Refining an antibody Fv against an archaeal cofactor biosynthesis domain

The binder covers a glycine-rich loop and parts of two neighbouring helices on a dinitrogenase iron-molybdenum cofactor biosynthesis domain-containing protein from a Candidatus Woesearchaeota archaeon. This surface combines exposed backbone, nonpolar side chains and scattered charges. All structures and outcomes here are computed, and none has been checked by experiment.

Target: MKIAIAAQGTDKTSKVSERGGRAPYYLIFEDGELIEAFKNPFATGGGGAGFAVPKALAQKGVEKVIGKQFGGNMLRAMEETGIVMAETTEQTVEEALKD

Starting Fv: VH: QVQLVQSGAEVKKPGSSVKVSCKASGGLSSNHAVSWVRQAPGQGLEWMGWIYPVFDLTNYAQKFQGRVIITADESSNTAYMELNSLKSEDTAVYYCAKRDDDDDDDDDENDYGPADIWGQGTMVTVSS VL: DIVLTQTPLSLPVSLGDQASISCRSSQSSDEDNPANPVHWYLQKPGQSPKLLIYKISNRFSGVPDRFSGSGSGTDFTLKISRVEAEDLGVYFCSQPDYPLKITFGAGTKLELK

In silico complex, binder last:
């Protein structure tokens, strides 16, 4: 199962990003192992991040996204792509990964 | 100062195809969509589709689904629109349009910003 | 799909007149799900469209302050306080919708009497 976590940095000690669709990185885990630190081209600009980011994560085979909050277009796009959304109150990626 | 410069006018026969180019002189931003819009003589504006170059993601208006192909080449800063199976009703001026990269007010992933940069238009005439 | 209804379709004026152009959206709007913002473009004869007003009321760079936009719910208005010769042309409203598809109104031709 591929899980992406919205992150401020490139490793699992990084903080979870406050912005689900504009996180600097999405850290992609498979079976608990970090397999990619995906740099988000929409982190500092660009329109339509709520549509484009879910589509890009779906193309990578991501099945679940964990973040602190998500916009309405992103929720809609995740639902359309079959990606499960989960909100977390944890501060770090490694904490959020434990559920 | 980004400018969008399009390829020249074309005359085509019914059933053929046309491919219009759109070069961004100040660079083609990969995180903003490039849209294609057409205008038949004396008519309004009609959105055809868009591309996000960074992910090669496209979306086409239902009317053009199956006939239009929109692509981008980031290395040449050029977007393309190809329209196949041309009919006389496809006679129009074809525009590319994009948003400027400098929208600092957009901190929401739901942003619906305008197209503020337009190419000069390409006249495509379909006649036998 | 969204339908934008512009009124009037033709607006004859004298220079110095005030002008008002309406755009009504078929998109649902309520307090929890407001309609998407409307943008306004001017197309002068022989030219491509140029942005005038974005997100209902914001003037684009270089647009004179005689242009103003307003709206709420599904009703949007462009006003010109004193029409000048350079303002003549066709005005289009535009409304984007998920997933970033774009609808245009039919246009309003601002022309001399």
């Amino acid at each position: 199962m591929k899980i992406a976590i919205a992150a401020q940095g490139t490793d699992k000690t990084s903080k979870v990003s406050e912005r689900g669709g504009r996180a600097p990185y999405y850290l992609i885990f498979e079976d608990g192992e970090l397999i990619e630190a995906f740099k988000n081209p929409f982190a500092t600009g660009g329109g339509g991040a709520g549509f484009a980011v879910p589509k890009a994560l779906a193309q990578k085979g991501v099945e679940k996204v964990i973040g602190k909050q998500f916009g309405g277009n992103m929720l809609r796009a995740m639902e359309e792509t079959g990606i499960v959304m989960a909100e977390t109150t944890e501060q770090t990626v490694e904490e959020a990964l434990k559920d | 100062q980004v400018q969008l410069v399009q390829s020249g006018a074309e005359v085509k026969k019914p059933g053929s195809s046309v491919k219009v180019s759109c070069k961004a002189s100040g660079g083609l931003s990969s995180n903003h969509a490039v849209s294609w819009v057409r205008q038949a003589p004396g008519q309004g504006l009609e959105w055809m589709g868009w591309i996000y170059p960074v992910f090669d993601l496209t979306n086409y208006a239902q009317k053009f689904q199956g006939r239009v192909i929109i692509t981008a080449d980031e290395s040449s800063n050029t977007a393309y629109m190809e329209l196949n199976s041309l009919k006389s009703e496809d006679t129009a001026v074809y525009y590319c349009a994009k948003r400027d990269d400098d929208d600092d007010d957009d901190d929401d992933e739901n942003d619906y910003g305008p197209a503020d940069i337009w190419g000069q238009g390409t006249m495509v005439t379909v006649s036998s | 799909d969204i339908v934008l209804t512009q009124t009037p379709l033709s607006l004859p004026v004298s220079l110095g007149d005030q002008a008002s152009i309406s755009c009504r959206s078929s998109q649902s709007s309520d307090e929890d799900n407001p309609a998407n913002p409307v943008h306004w473009y001017l197309q002068k004869p022989g030219q491509s469209p140029k942005l005038l007003i974005y997100k209902i009321s914001n003037r684009f760079s270089g647009v004179p302050d005689r242009f103003s936009g307003s709206g709420s719910g599904t009703d949007f208005t462009l006003k010109i306080s004193r029409v000048e010769a350079e303002d003549l042309g066709v005005y289009f409203c535009s409304q984007p919708d998920y997933p970033l598809k774009i609808t245009f109104g039919a246009g309003t031709k601002l022309e001399l009497k």

Binder residues are marked HC (heavy chain) or LC (light chain) and numbered sequentially along each chain, not by an antibody scheme. Unmarked residues belong to the target. Each mutant is made from the incumbent, the best design so far, and compared with it.

1. The first mutant is HC Y52→R + L57→F + D107→T + D108→P. In CDR-H2, HC Y52 rests on F42 and A52 and hydrogen-bonds to the G47 backbone, while HC L57 meets A52 and K55. The CDR-H3 aspartates graze R19 and R22. The complex is predicted to be far weaker than the incumbent's. No reliable pose emerges; placing a charge against nonpolar F42 is one possible cause.

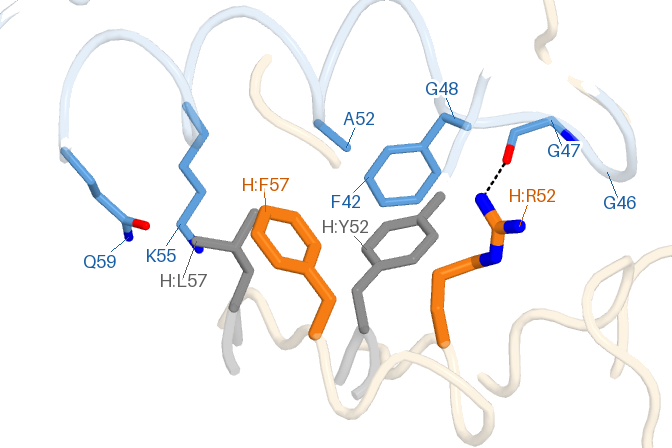
HC Y52→R + L57→F near target F42, G47, A52 and K55, with old side chains gray, new ones orange and target residues blue. Here and below, any dashes link polar atoms that lie close in one sampled model; the text counts only contacts that most of the models share.

2. HC Y52→N + R99→K + D107→P changes the same tyrosine and two CDR-H3 residues that brush G47 and R19. The predicted result is much weaker binding. HC N52 keeps F42 and the G47 hydrogen bond but loses A52, and CDR-H1 loosens its hold on F42, G45 and G46. The ring's bulk may matter as well as its hydrogen bond.

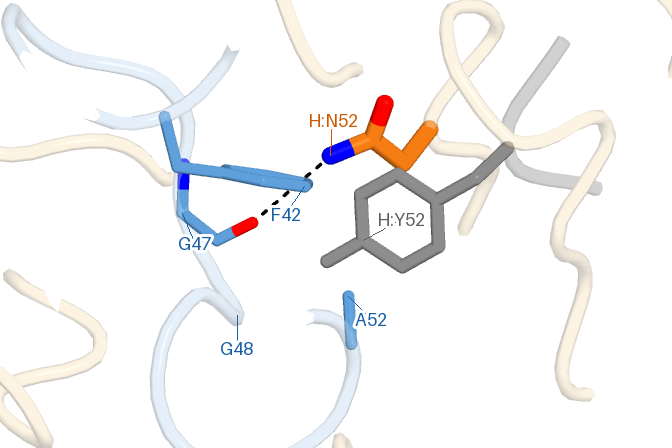
HC Y52→N beside target F42, G47 and A52.

3. Next comes HC H32→T + R99→S + E109→V + LC Y98→H. HC H32 lies on G46, HC R99 skims G47, and HC E109 hydrogen-bonds to the backbone of G21, G50 and G71. LC Y98, in CDR-L3, spans F51, N73, R76, A77 and E80. Against the incumbent, the computed outcome is strongly negative. The pose is uncertain, perhaps because two well-connected side chains change together.

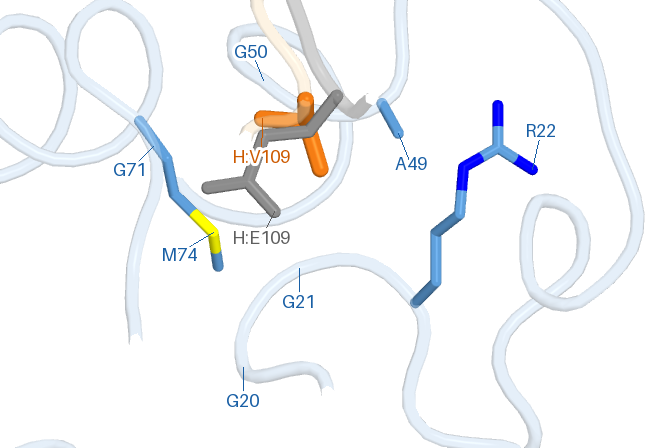
HC E109→V among target G21, G50, G71 and M74.

4. HC W50→K + LC Y98→S replaces two aromatic residues that touch F51. This mutant should bind far less avidly than the incumbent. It cannot be placed with confidence, and neither lysine nor serine is likely to cover F51 as a ring does.

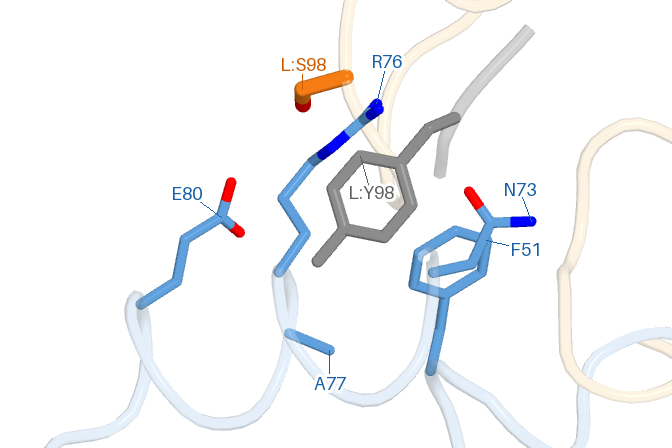
LC Y98→S facing target F51, N73, R76, A77 and E80.

5. In HC L57→P + LC L100→Y, the outgoing leucines contact A52 and K55, and G48, respectively. The modelled complex is much weaker than the incumbent's. Without a dependable pose the cause is open, though proline could distort CDR-H2.

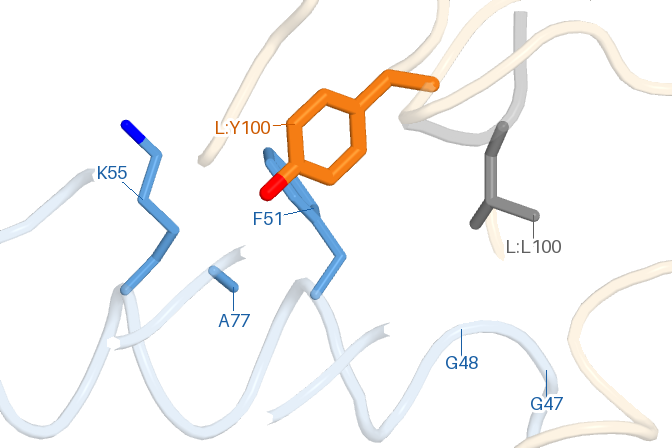
LC L100→Y near target G47, G48 and F51, with the mutant laid onto the earlier design's pose.

6. HC F55→L + LC Y98→S pairs the serine from mutant 4 with a change to the CDR-H2 ring seated among F38, P41, F42, A52 and A56. The prediction is weaker binding. HC L55 falls short of A56, while LC S98 retains F51 and E80 but gives up N73, R76 and A77. Both probably bury less surface.

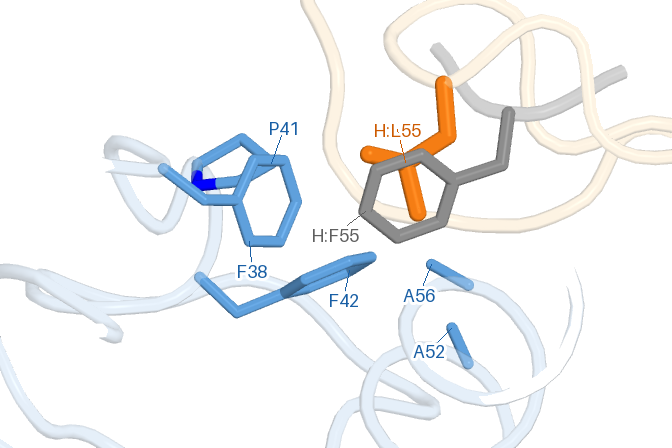
HC F55→L among target F38, P41, F42, A52 and A56.

7. HC F55→W + LC N33→D + A35→S + P99→R alters that ring, two CDR-L1 residues without steady contacts, and a proline lying on F51. The computed outcome is positive for binding. HC W55 keeps the old contacts and adds V53; LC R99 stays on F51 and forms a salt bridge with E80. A fuller nonpolar patch and a charge pair are both plausible contributors. This mutant becomes the incumbent.

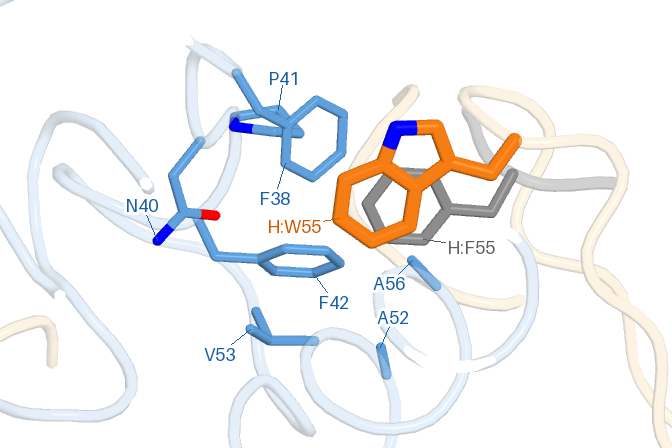
HC F55→W among target F38, P41, F42, V53 and A56.

8. HC D111→W + Y112→H changes a CDR-H3 aspartate that skims G47 and G48, and a tyrosine that lies against G48 and hydrogen-bonds to N73. The mutant should bind less avidly than the incumbent. HC W111 gains a backbone hydrogen bond to G48, but the shorter HC H112 loses N73, which may outweigh it.

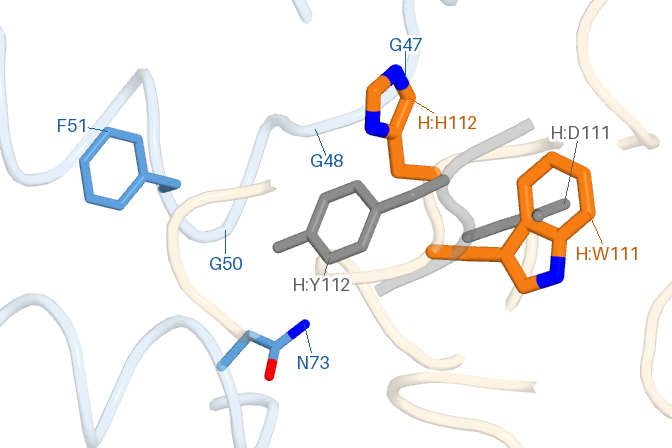
HC D111→W + Y112→H near target G47, G48 and N73.

9. HC N31→S + L57→T + Y112→S shortens or reshapes three contact residues. HC N31, in CDR-H1, engages P41, F42, G45 and G46; the others touch A52 and K55, and G48 and N73. The complex is expected to be far weaker than the incumbent's. No trustworthy pose results, possibly because all three heavy-chain loops lose reach at once.

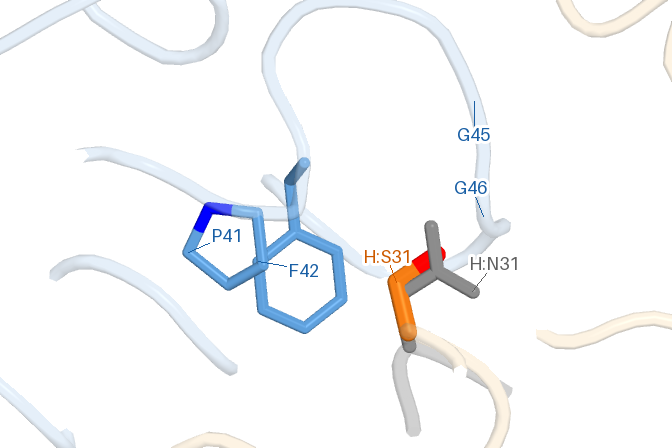
HC N31→S beside target P41, F42, G45 and G46.

10. HC W55→Y + D107→Q + LC R99→Y alters the tryptophan on the F42 patch, a residue whose backbone bonds to R19, and the partner of E80. The modelled result is much weaker binding. The pose is doubtful, but tyrosine would offer E80 no positive charge and would bring a hydroxyl to the nonpolar patch.

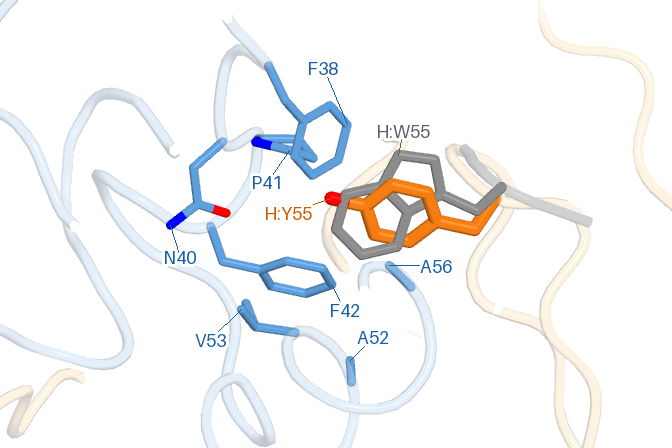
HC W55→Y among target F38, P41, F42, V53 and A56.

11. In HC V54→P + LC L100→F, the valine touches P41 and the leucine G48. Computed against the incumbent, the outcome is negative. LC F100 adds G47, but HC P54 leaves P41, HC Y112 loses its bond to N73, and LC Y98 slips off F51. These shifts probably cost more than the added contact returns.

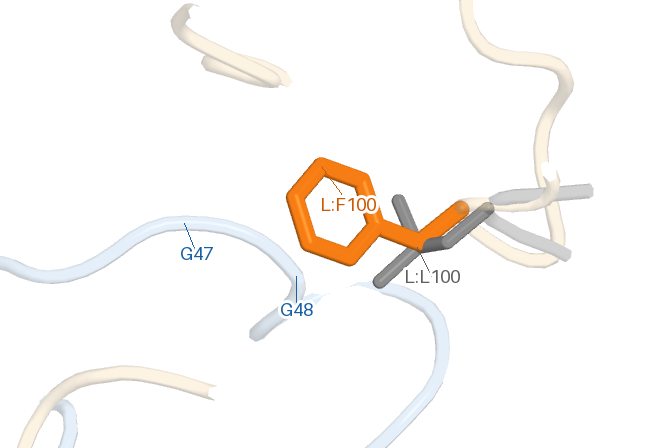
LC L100→F against target G47 and G48.

12. The next mutant is HC L57→F + N59→F + D105→S + Y112→I. HC L57 meets A52 and K55, HC N59 grazes F51, HC D105 has no steady partner, and HC Y112 contacts G48 and N73. It should bind less avidly than the incumbent. The new rings gain no partners, HC W55 loses V53, and HC I112 loses N73, again suggesting a role for that tyrosine.

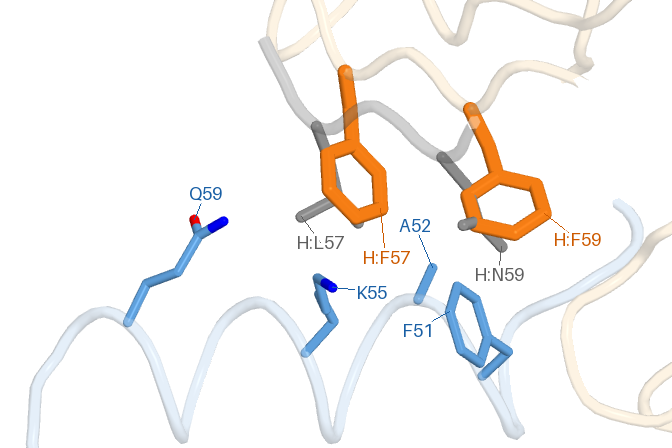
HC L57→F + N59→F near target F51, A52 and K55.

13. HC N59→L + LC S35→A + Y98→V changes residues that brush F51 and N73, plus the tyrosine touching F51, N73, R76 and E80. The complex is predicted to be tighter than the incumbent's. LC D33 gains a salt bridge with R76 and HC W50 reaches K55, yet LC V98 keeps only R76 and the E80 salt bridge disappears. The contacts do not clearly explain the gain. All three replacements are carried forward.

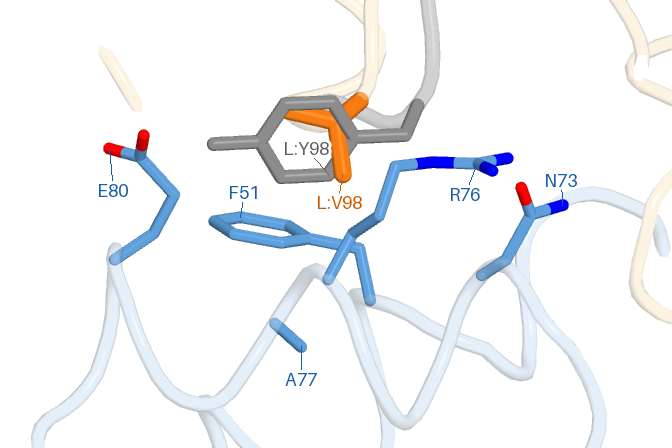
LC Y98→V facing target F51, N73, R76 and E80.

14. In HC D104→Y + LC V98→F, the CDR-H3 aspartate skims G45 and G46 and the valine touches R76. The predicted effect is tighter binding. LC F98 spans F51, N73, R76, A77 and E80, and the salt bridge from LC R99 to E80 returns. HC Y104 has no steady contact here, so the ring bridging the helices is the likelier contributor. Both replacements are kept.

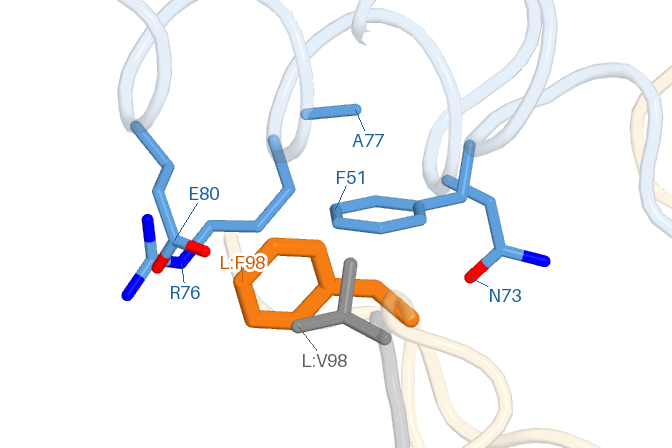
LC V98→F against target F51, N73, R76, A77 and E80.

15. HC W50→K + LC D33→G + N36→Y replaces a ring on F51, the salt-bridge partner of R76, and a residue hydrogen-bonded to N73. The computed outcome is strongly negative for binding. As in mutant 4, which shares HC K50, no credible pose emerges, although the two CDR-L1 changes could also be responsible.

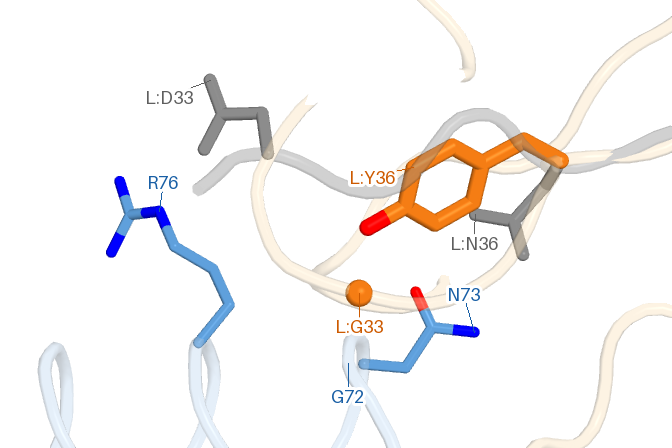
LC D33→G + N36→Y near target G72, N73 and R76, with the mutant laid onto the earlier design's pose.

16. In HC H32→Y + R99→T + N110→D, the histidine lies on G46, the arginine grazes G47, and the CDR-H3 asparagine contacts G71 and N73. The mutant should bind more avidly than the incumbent. HC Y32 stays on G46, HC D110 and HC D102 form salt bridges with R22, and HC D101 and HC D102 bond to the G46 backbone, although HC E109 loses contacts. Removing an arginine may free the acidic loop to engage the target. This is the new incumbent.

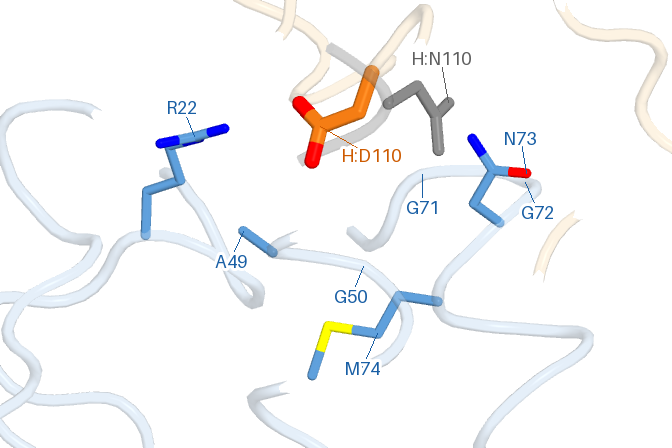
HC N110→D near target R22, G71 and N73.

17. HC N31→D + D102→I + LC R99→F changes the asparagine bonded to P41 and G47, the aspartate linking R22 to the glycine-rich loop, and the arginine paired with E80. The complex is predicted to be far weaker than the incumbent's. Its pose is unreliable. The nonpolar replacements cannot form salt bridges, and aspartate lacks asparagine's side-chain donor.

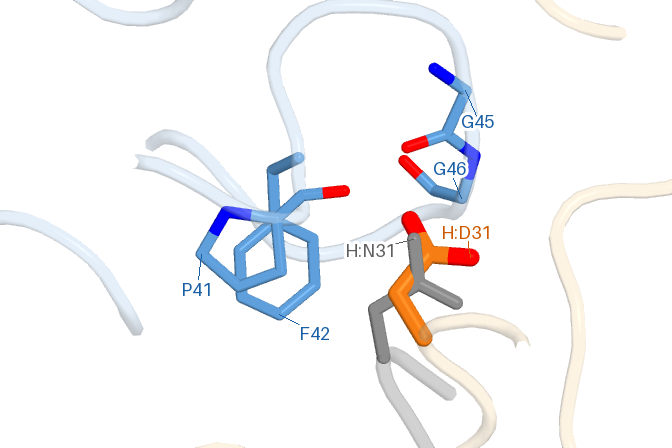
HC N31→D beside target P41, F42, G45 and G46.

Mutant 16 is the best overall, with a confidently modelled interface and far better predicted binding than the start. It carries HC H32→Y + F55→W + N59→L + R99→T + D104→Y + N110→D and LC N33→D + Y98→F + P99→R.

Final Fv: VH: QVQLVQSGAEVKKPGSSVKVSCKASGGLSSNYAVSWVRQAPGQGLEWMGWIYPVWDLTLYAQKFQGRVIITADESSNTAYMELNSLKSEDTAVYYCAKTDDDDYDDDDEDDYGPADIWGQGTMVTVSS VL: DIVLTQTPLSLPVSLGDQASISCRSSQSSDEDDPANPVHWYLQKPGQSPKLLIYKISNRFSGVPDRFSGSGSGTDFTLKISRVEAEDLGVYFCSQPDFRLKITFGAGTKLELK

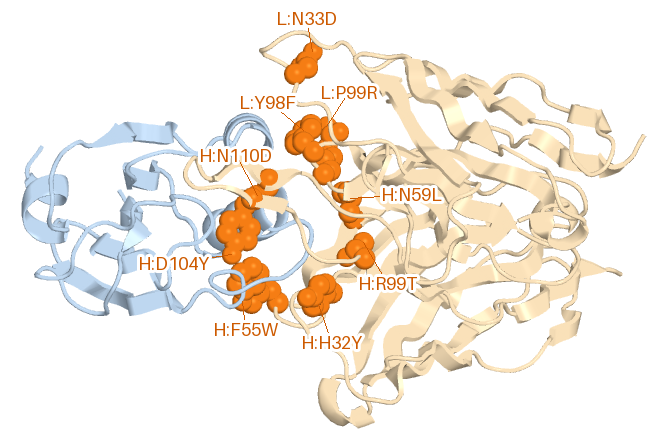
The final complex, with the target pale blue, the binder pale orange and side chains that differ from the start as orange spheres.

Every mutant combines replacements, so preferences at single positions are inferences. The predictions favor aromatic cover for the nonpolar surfaces: HC W55 and HC Y52 around F42 and A52, and HC W50 and LC F98 around F51, although valine at LC 98 also appears in an improved mutant. The glycine-rich loop suits hydrogen-bond partners such as HC N31, HC D101 and HC D102, while N73 is met by HC Y112 and LC N36.

The predictions also favor complementary charges: aspartates at HC 102 and HC 110 for R22, aspartate at LC 33 for R76, and arginine at LC 99 for E80. They argue against charge at HC 50 or HC 52, proline at HC 54 or HC 57, smaller side chains at HC 55 or HC 112, and uncharged substitutes at HC 102, LC 33 or LC 99.